# Tuning a minibinder for a bacterial PIN domain

A histidine near the start of a target helix sits among acidic and hydrophobic side chains from a 64-residue minibinder. It marks one end of our site on a bacterial PIN domain-containing protein. Nothing here has been tested at the bench: the structures and all effects on binding are a model's predictions.

The target sequence: MRVVLADTSYFVAILHPRDGLHERALKVSEQMGQFKMVTTEMILSELLAYFGRKGQHLRYLAVSFVATLRENPNTEIVPQTSSQFREAFRLYRDRPDKAWSLTDCASIVLMKQRGFSEALTHDHHFVQAGFIALLVADAPPSE

The starting binder: MKYEKIYKKVKKEADKNPKVSKVFDDVAKELLSDDGVSDDEKYDFFKHLAKIVKLLLKFNAELN

The two are predicted to dock like this:
């Protein structure tokens, strides 16, 4: 069973019908078969912040989607801890040469600690960190 | 009227799983309670929900 990290860019792509990667995210999701999804409370915080200004209907869709993930047996939502924040902050501080957000750093640390190699994301930062970004062109959607 | 056909189609799909059905019903009720949403906008939103329902059914499929 594949275990993949899903980041903010993936969730925005599937939930916002006019996101530039909407169709690609849907297609990649269909083609992957069954997988277990891991995400973090920091990622979900970014997701809900994004939808906060997208109108009440998309905002409510985002709320309902997140509530469903909490009950989904094939999804793990990693709770935010002070230790995770400090580790992410350390990476953020130590790589000023990268444009990695704190959330990117938290995700990278988590993926290294858990041994995940794949992320549902279009963010090239995951490729820079040595992971496979499933929405980036190197991971073809059709095959 | 136009949206009612797509609504029924998407609801039938969502009802395949009780968790997906609840998400669809809650979101549909919220959308339909807004008198400011045109029939065309409702139709487009239910087309979008059809795609989300398909994904949620996949996310909730058991391996066993």
């Amino acid at each position: 069973m594949r275990v993949v990290l899903a980041d903010t860019s993936y969730f925005v792509a599937i939930l916002h019908p006019r996101d530039g990667l909407h169709e690609r995210a849907l297609k990649v999701s269909e083609q992957m078969g069954q997988f277990k999804m891991v995400t973090t409370e920091m990622i979900l915080s970014e997701l809900l912040a994004y939808f906060g200004r997208k109108g009440q209907h998309l905002r409510y869709l985002a709320v309902s989607f997140v509530a469903t993930l909490r009950e989904n047996p094939n999804t793990e939502i990693v709770p935010q801890t002070s230790s995770q924040f400090r580790e992410a902050f350390r990476l953020y501080r130590d790589r000023p040469d990268k444009a990695w957000s704190l959330t990117d750093c938290a995700s990278i640390v988590l993926m290294k600690q858990r041994g995940f190699s794949e992320a549902l994301t279009h963010d090239h930062h995951f490729v820079q960190a040595g992971f496979i970004a499933l929405l980036v062109a190197d991971a073809p959607p059709s095959e | 009227m136009k949206y009612e056909k797509i609504y029924k189609k998407v609801k039938k799909e969502a009802d395949k799983n009780p968790k997906v059905s609840k998400v669809f019903d809650d979101v549909a009720k919220e959308l339909l309670s807004d008198d400011g949403v045109s029939d065309d906008e409702k139709y487009d939103f239910f087309k979008h929900l059809a795609k989300i329902v398909k994904l949620l059914l996949k996310f909730n499929a058991e391996l066993n």

That histidine is the target's H57. The binder meets the site with its second and third helices, the loop between them and its tail. Each design is compared with the baseline, the best one so far.

1. What does L63→I do in the binder's tail? The design ranks level with the baseline and is not kept. Isoleucine retains leucine's contacts with the target's M1 and Q34 and adds N74, so either shape seems acceptable here.

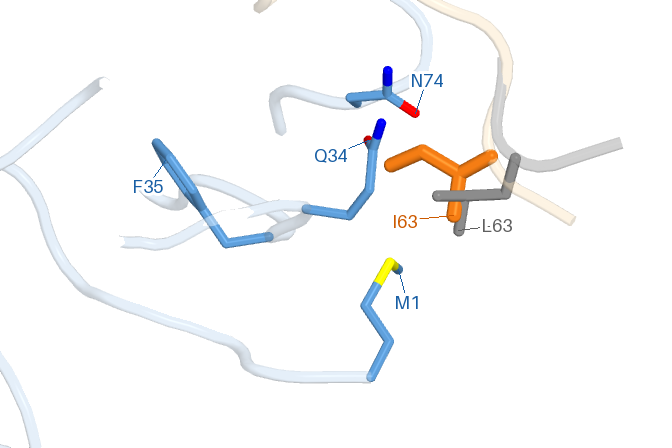
L63→I near the target's M1, Q34, F35 and N74, with the old side chain gray, the new one orange and target residues blue. Here and below, any dashes link polar atoms that lie close in one sampled model; the text follows the consensus of the predictions, so the two can differ.

2. How about I52→V in the binder's third helix? It ranks far lower. Both residues touch the target's L15, but at a distance, binder F59 loses its backbone hydrogen bond to target N74 and binder L63 leaves target M1. The smaller side chain may let the helix settle differently, although the local contacts hardly explain so large a drop.

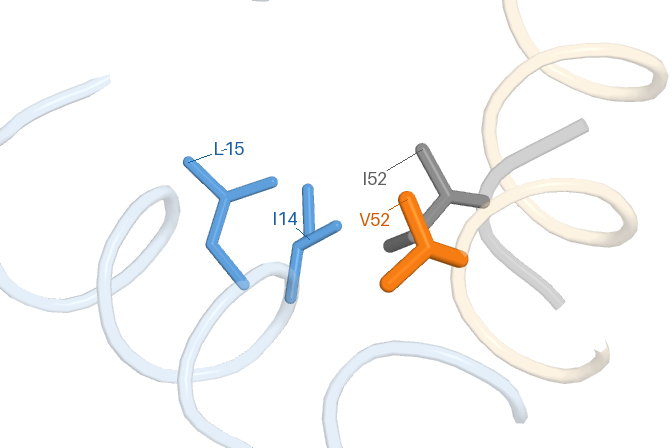
I52→V beside the target's I14 and L15.

3. What happens with D26→T and F59→H? The pair ranks lower. In the second helix, threonine gives up aspartate's contact with target Y60. Near the end of the third, histidine trades target F65 and a backbone bond to N72 for F35, M37 and a hydrogen bond to T75. A polar ring may suit these greasy neighbors poorly, but either change could be responsible.

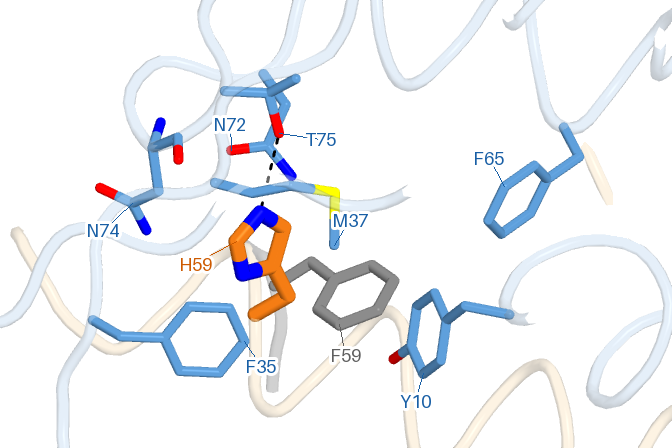
F59→H among the target's F35, M37, F65, N74 and T75.

4. Where do D26→W and H48→L leave the design? Far lower than the baseline. Tryptophan lies against target Y60, as aspartate did. In the third helix, leucine keeps target P17 and gains L61, but loses L15 and cannot make histidine's hydrogen bond to its backbone. That bond is a plausible loss, though the changes are not tested separately.

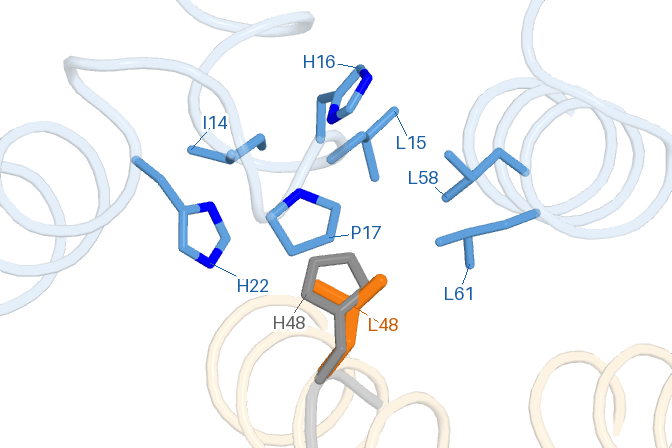
H48→L near the target's L15, P17 and L61.

5. What comes of reversing two binder charges, E30→R and K54→E? The result ranks lower. Arginine keeps target Y60 but loses glutamate's hydrogen bond to H57. Binder K54 had formed a salt bridge with the target's own E30, and the change puts two negative charges close together. Both effects probably hurt.

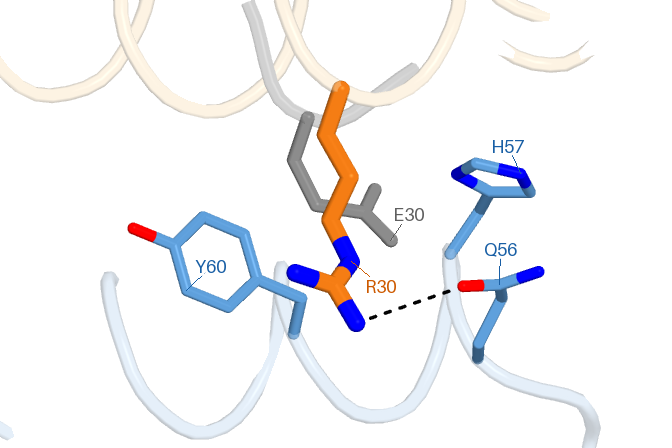
E30→R near the target's Q56, H57 and Y60.

6. How do I52→D and N60→L fare in the third helix? They rank far lower, and the model cannot place the binder reliably. Isoleucine had rested on target L15, while asparagine only grazed T68, N72 and P73. Burying a charge beside a leucine is the likelier problem, but there are no trustworthy new contacts to check.

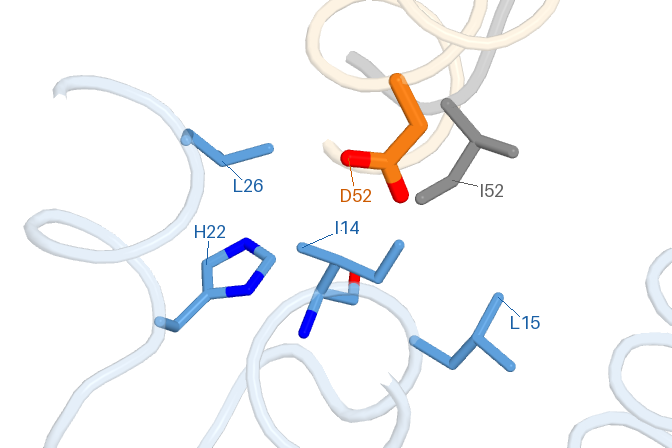
I52→D, overlaid on the earlier design's pose, near the target's I14, L15, H22 and L26.

7. What about L31→F in the second helix and A61→T in the tail? This design ranks lower. Phenylalanine still touches target H57, and threonine keeps the backbone bond to N74. However, binder V37 and F45 lose H57, and binder D34 loses its hydrogen bond to target Q56. The larger ring may be crowding its neighbors.

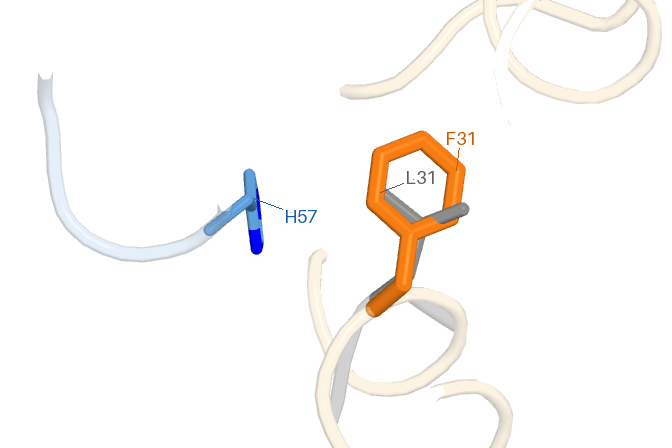
L31→F beside the target's H57.

8. What is the effect of V23→F and V37→L? The design ranks higher and becomes the baseline. In the second helix, valine touched only target T68, whereas phenylalanine spreads across L61, S64, F65 and T68. Leucine keeps the loop's contact with H57, and binder I52 now also reaches target L61 and F65. Fuller hydrophobic packing is the likely reason, though the two changes share the credit.

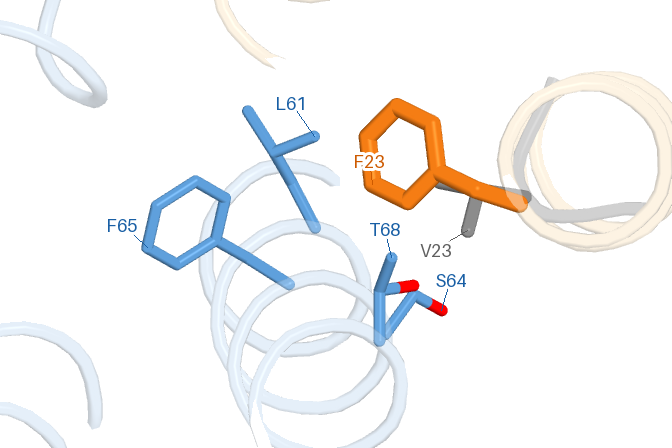
V23→F against the target's L61, S64, F65 and T68.

9. How does the binder take F23→T and K58→Y? It ranks lower. Threonine forms a hydrogen bond to target T68 but leaves L61 and F65. In the third helix, tyrosine only brushes target E30, where lysine had touched S29 and bonded to the backbone of M32. The new bond apparently cannot cover these losses.

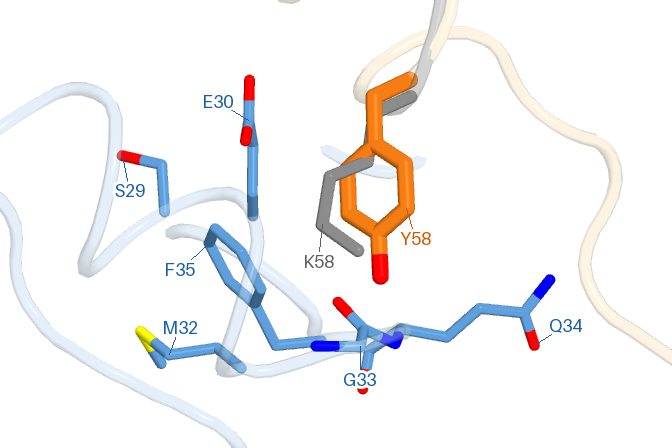
K58→Y near the target's S29, E30 and M32.

10. What does N60→F do on its own? It ranks higher, so it is carried forward alongside F23 and L37. Asparagine made only glancing contact at the end of the third helix, while phenylalanine lies across target T68, E71, N72 and P73. Binder K19 also trades a backbone bond to target E71 for a salt bridge. The broad ring probably covers a surface that asparagine left exposed.

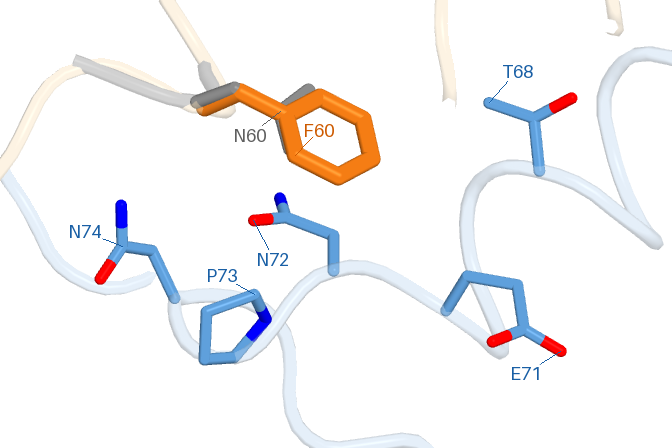
N60→F beside the target's T68, E71, N72 and P73.

11. What follows from L56→Y and L63→M? A far lower rank. Tyrosine keeps the third helix's contacts with target F65 and T68 and bonds to the backbone of F65 and L69, but binder F59 loses target Y10, F65 and L69. In the tail, methionine keeps Q34 while losing leucine's contacts with target M1, F35, K36 and N74. Crowding and a looser tail could both contribute.

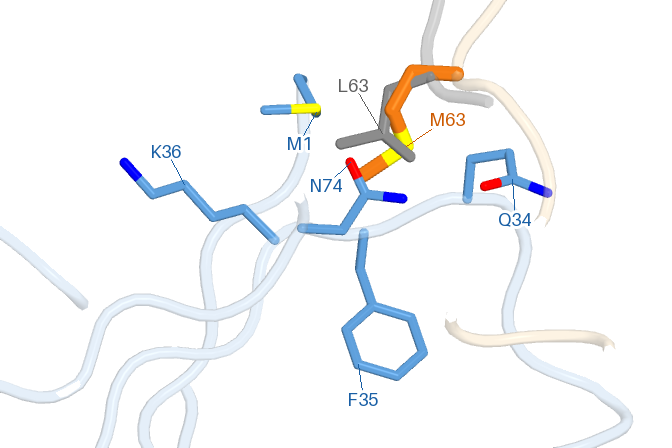
L63→M near the target's M1, Q34, F35, K36 and N74.

12. How does F59→L compare? Its rank is about the same, and the baseline stays. Leucine loses target Y10, F65 and L69 but keeps F35, M37 and the backbone bonds to N72 and N74. The ring's extra reach appears dispensable, so those lost contacts may not by themselves explain design 11.

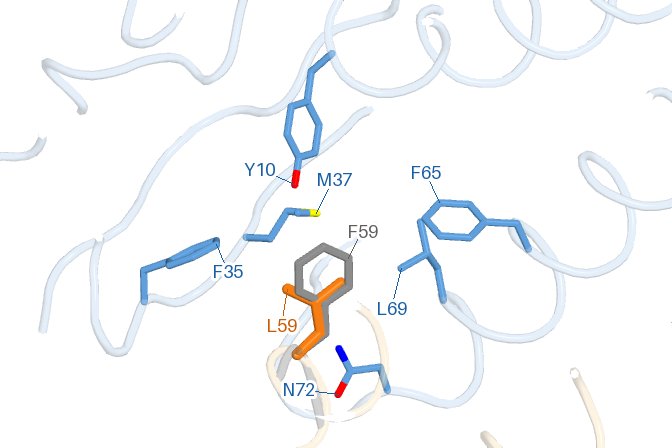
F59→L among the target's Y10, F35, M37, F65 and L69.

13. What do D34→E and F60→Y bring? Together they rank lower. The longer loop residue still bonds to target H57 but no longer to Q56, and binder E30 loses H57. Tyrosine gains a hydrogen bond to the backbone of target T68 but loses contact with E71. Both changes are conservative, yet either may upset a close fit.

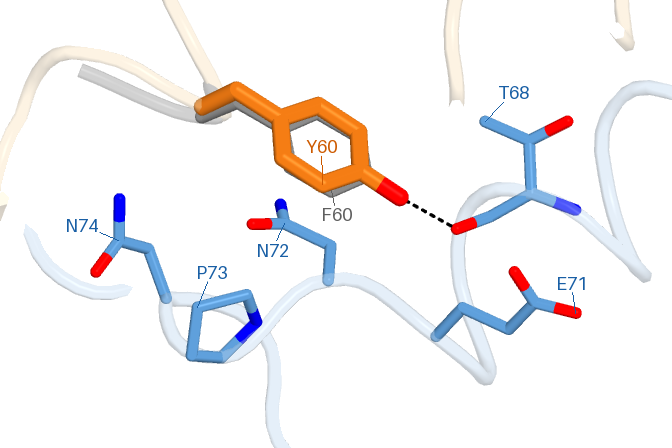
F60→Y beside the target's T68, E71, N72 and P73.

14. Does V27→T matter in the second helix? The rank hardly moves, so valine stays. Threonine, similar in shape, exchanges contact with target L61 for a hydrogen bond to S64. It looks like an even trade.

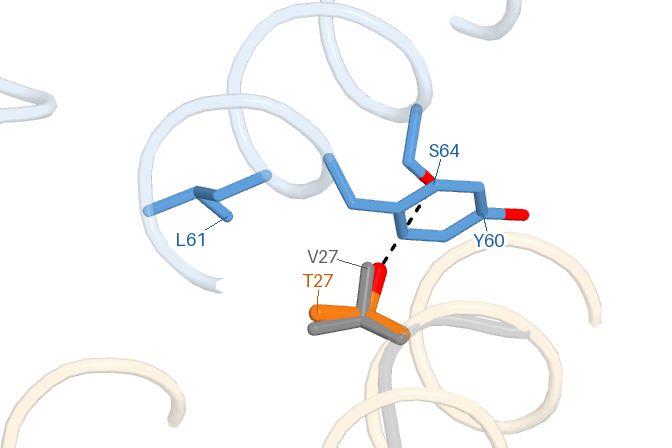
V27→T near the target's Y60, L61 and S64.

15. What if L37→F is paired with L56→Y? The combination ranks far lower. Phenylalanine touches target H57 as leucine did. Tyrosine again bonds to the backbone of target F65 and L69, and binder F59 again loses both residues. Two large drops now share this tyrosine, suggesting that it is too bulky or polar here, though it is never tested alone.

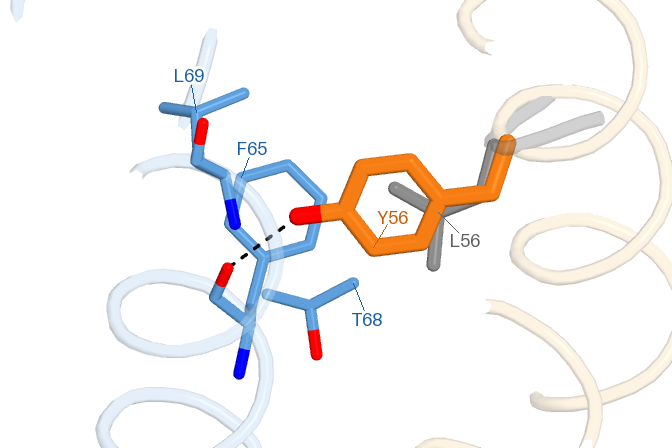
L56→Y against the target's F65, T68 and L69.

16. Where do L31→E and D34→Q land? Lower than the baseline. Glutamate scarcely reaches target H57, which leucine had rested against, and glutamine touches it without aspartate's hydrogen bonds to Q56 and H57. Binder L37 and F45 lose H57 as well, so the whole cluster seems to loosen.

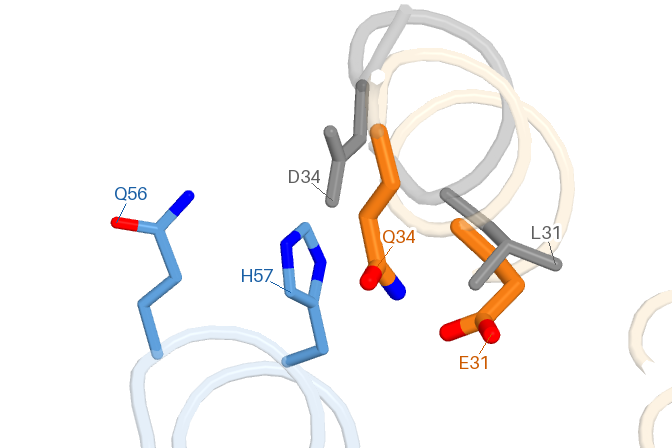
L31→E and D34→Q near the target's Q56 and H57.

17. How do F60→H and N64→Q play out? They rank lower. The smaller, more polar histidine keeps only N72 from phenylalanine's target patch. At the binder's tip, glutamine makes no lasting contact, but asparagine had only skimmed target Q34, which makes the ring change the likelier cause.

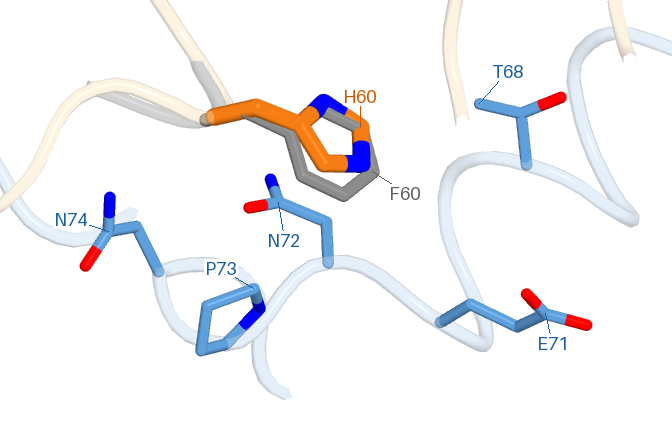
F60→H near the target's T68, E71, N72 and P73.

The best overall is design 10, carrying V23→F, V37→L and N60→F. It ranks far higher than the start, and its predicted interface is confident.

Its sequence: MKYEKIYKKVKKEADKNPKVSKFFDDVAKELLSDDGLSDDEKYDFFKHLAKIVKLLLKFFAELN

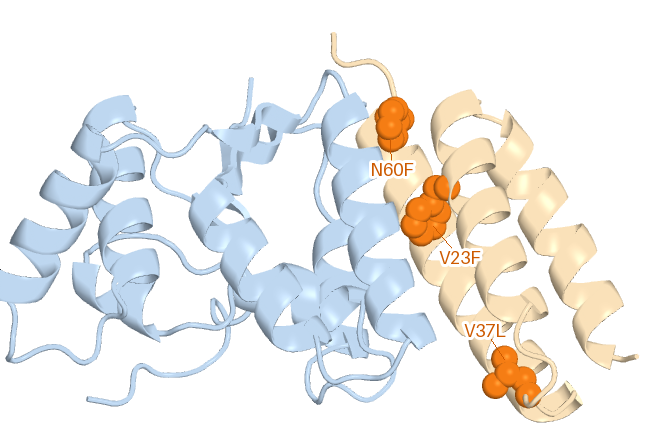
The final complex, with the target pale blue, the binder pale orange and side chains that differ from the start as orange spheres.

So what does this target want? The predictions favor a hydrophobic center: binder F23, I52 and L56 over the target's L15, L61, F65 and T68, with binder F60 extending the cover to P73. Around target H57, they favor acidic E30 and D34 backed by nonpolar L31, L37 and F45. The leading design also keeps H48's bond to the backbone of target L15, salt bridges from K19, K51 and K54 to target glutamates, and backbone bonds from positions 59 and 61 to the target's N72–N74 loop.

There is some latitude for threonine at binder position 27, leucine at 59 and isoleucine at 63. The predictions argue against shrinking I52 and, less directly because the changes came in pairs, against a charge at 52, an acid at 54, tyrosine at 56, polar replacements for F23 or F60, and disturbing the cluster around target H57.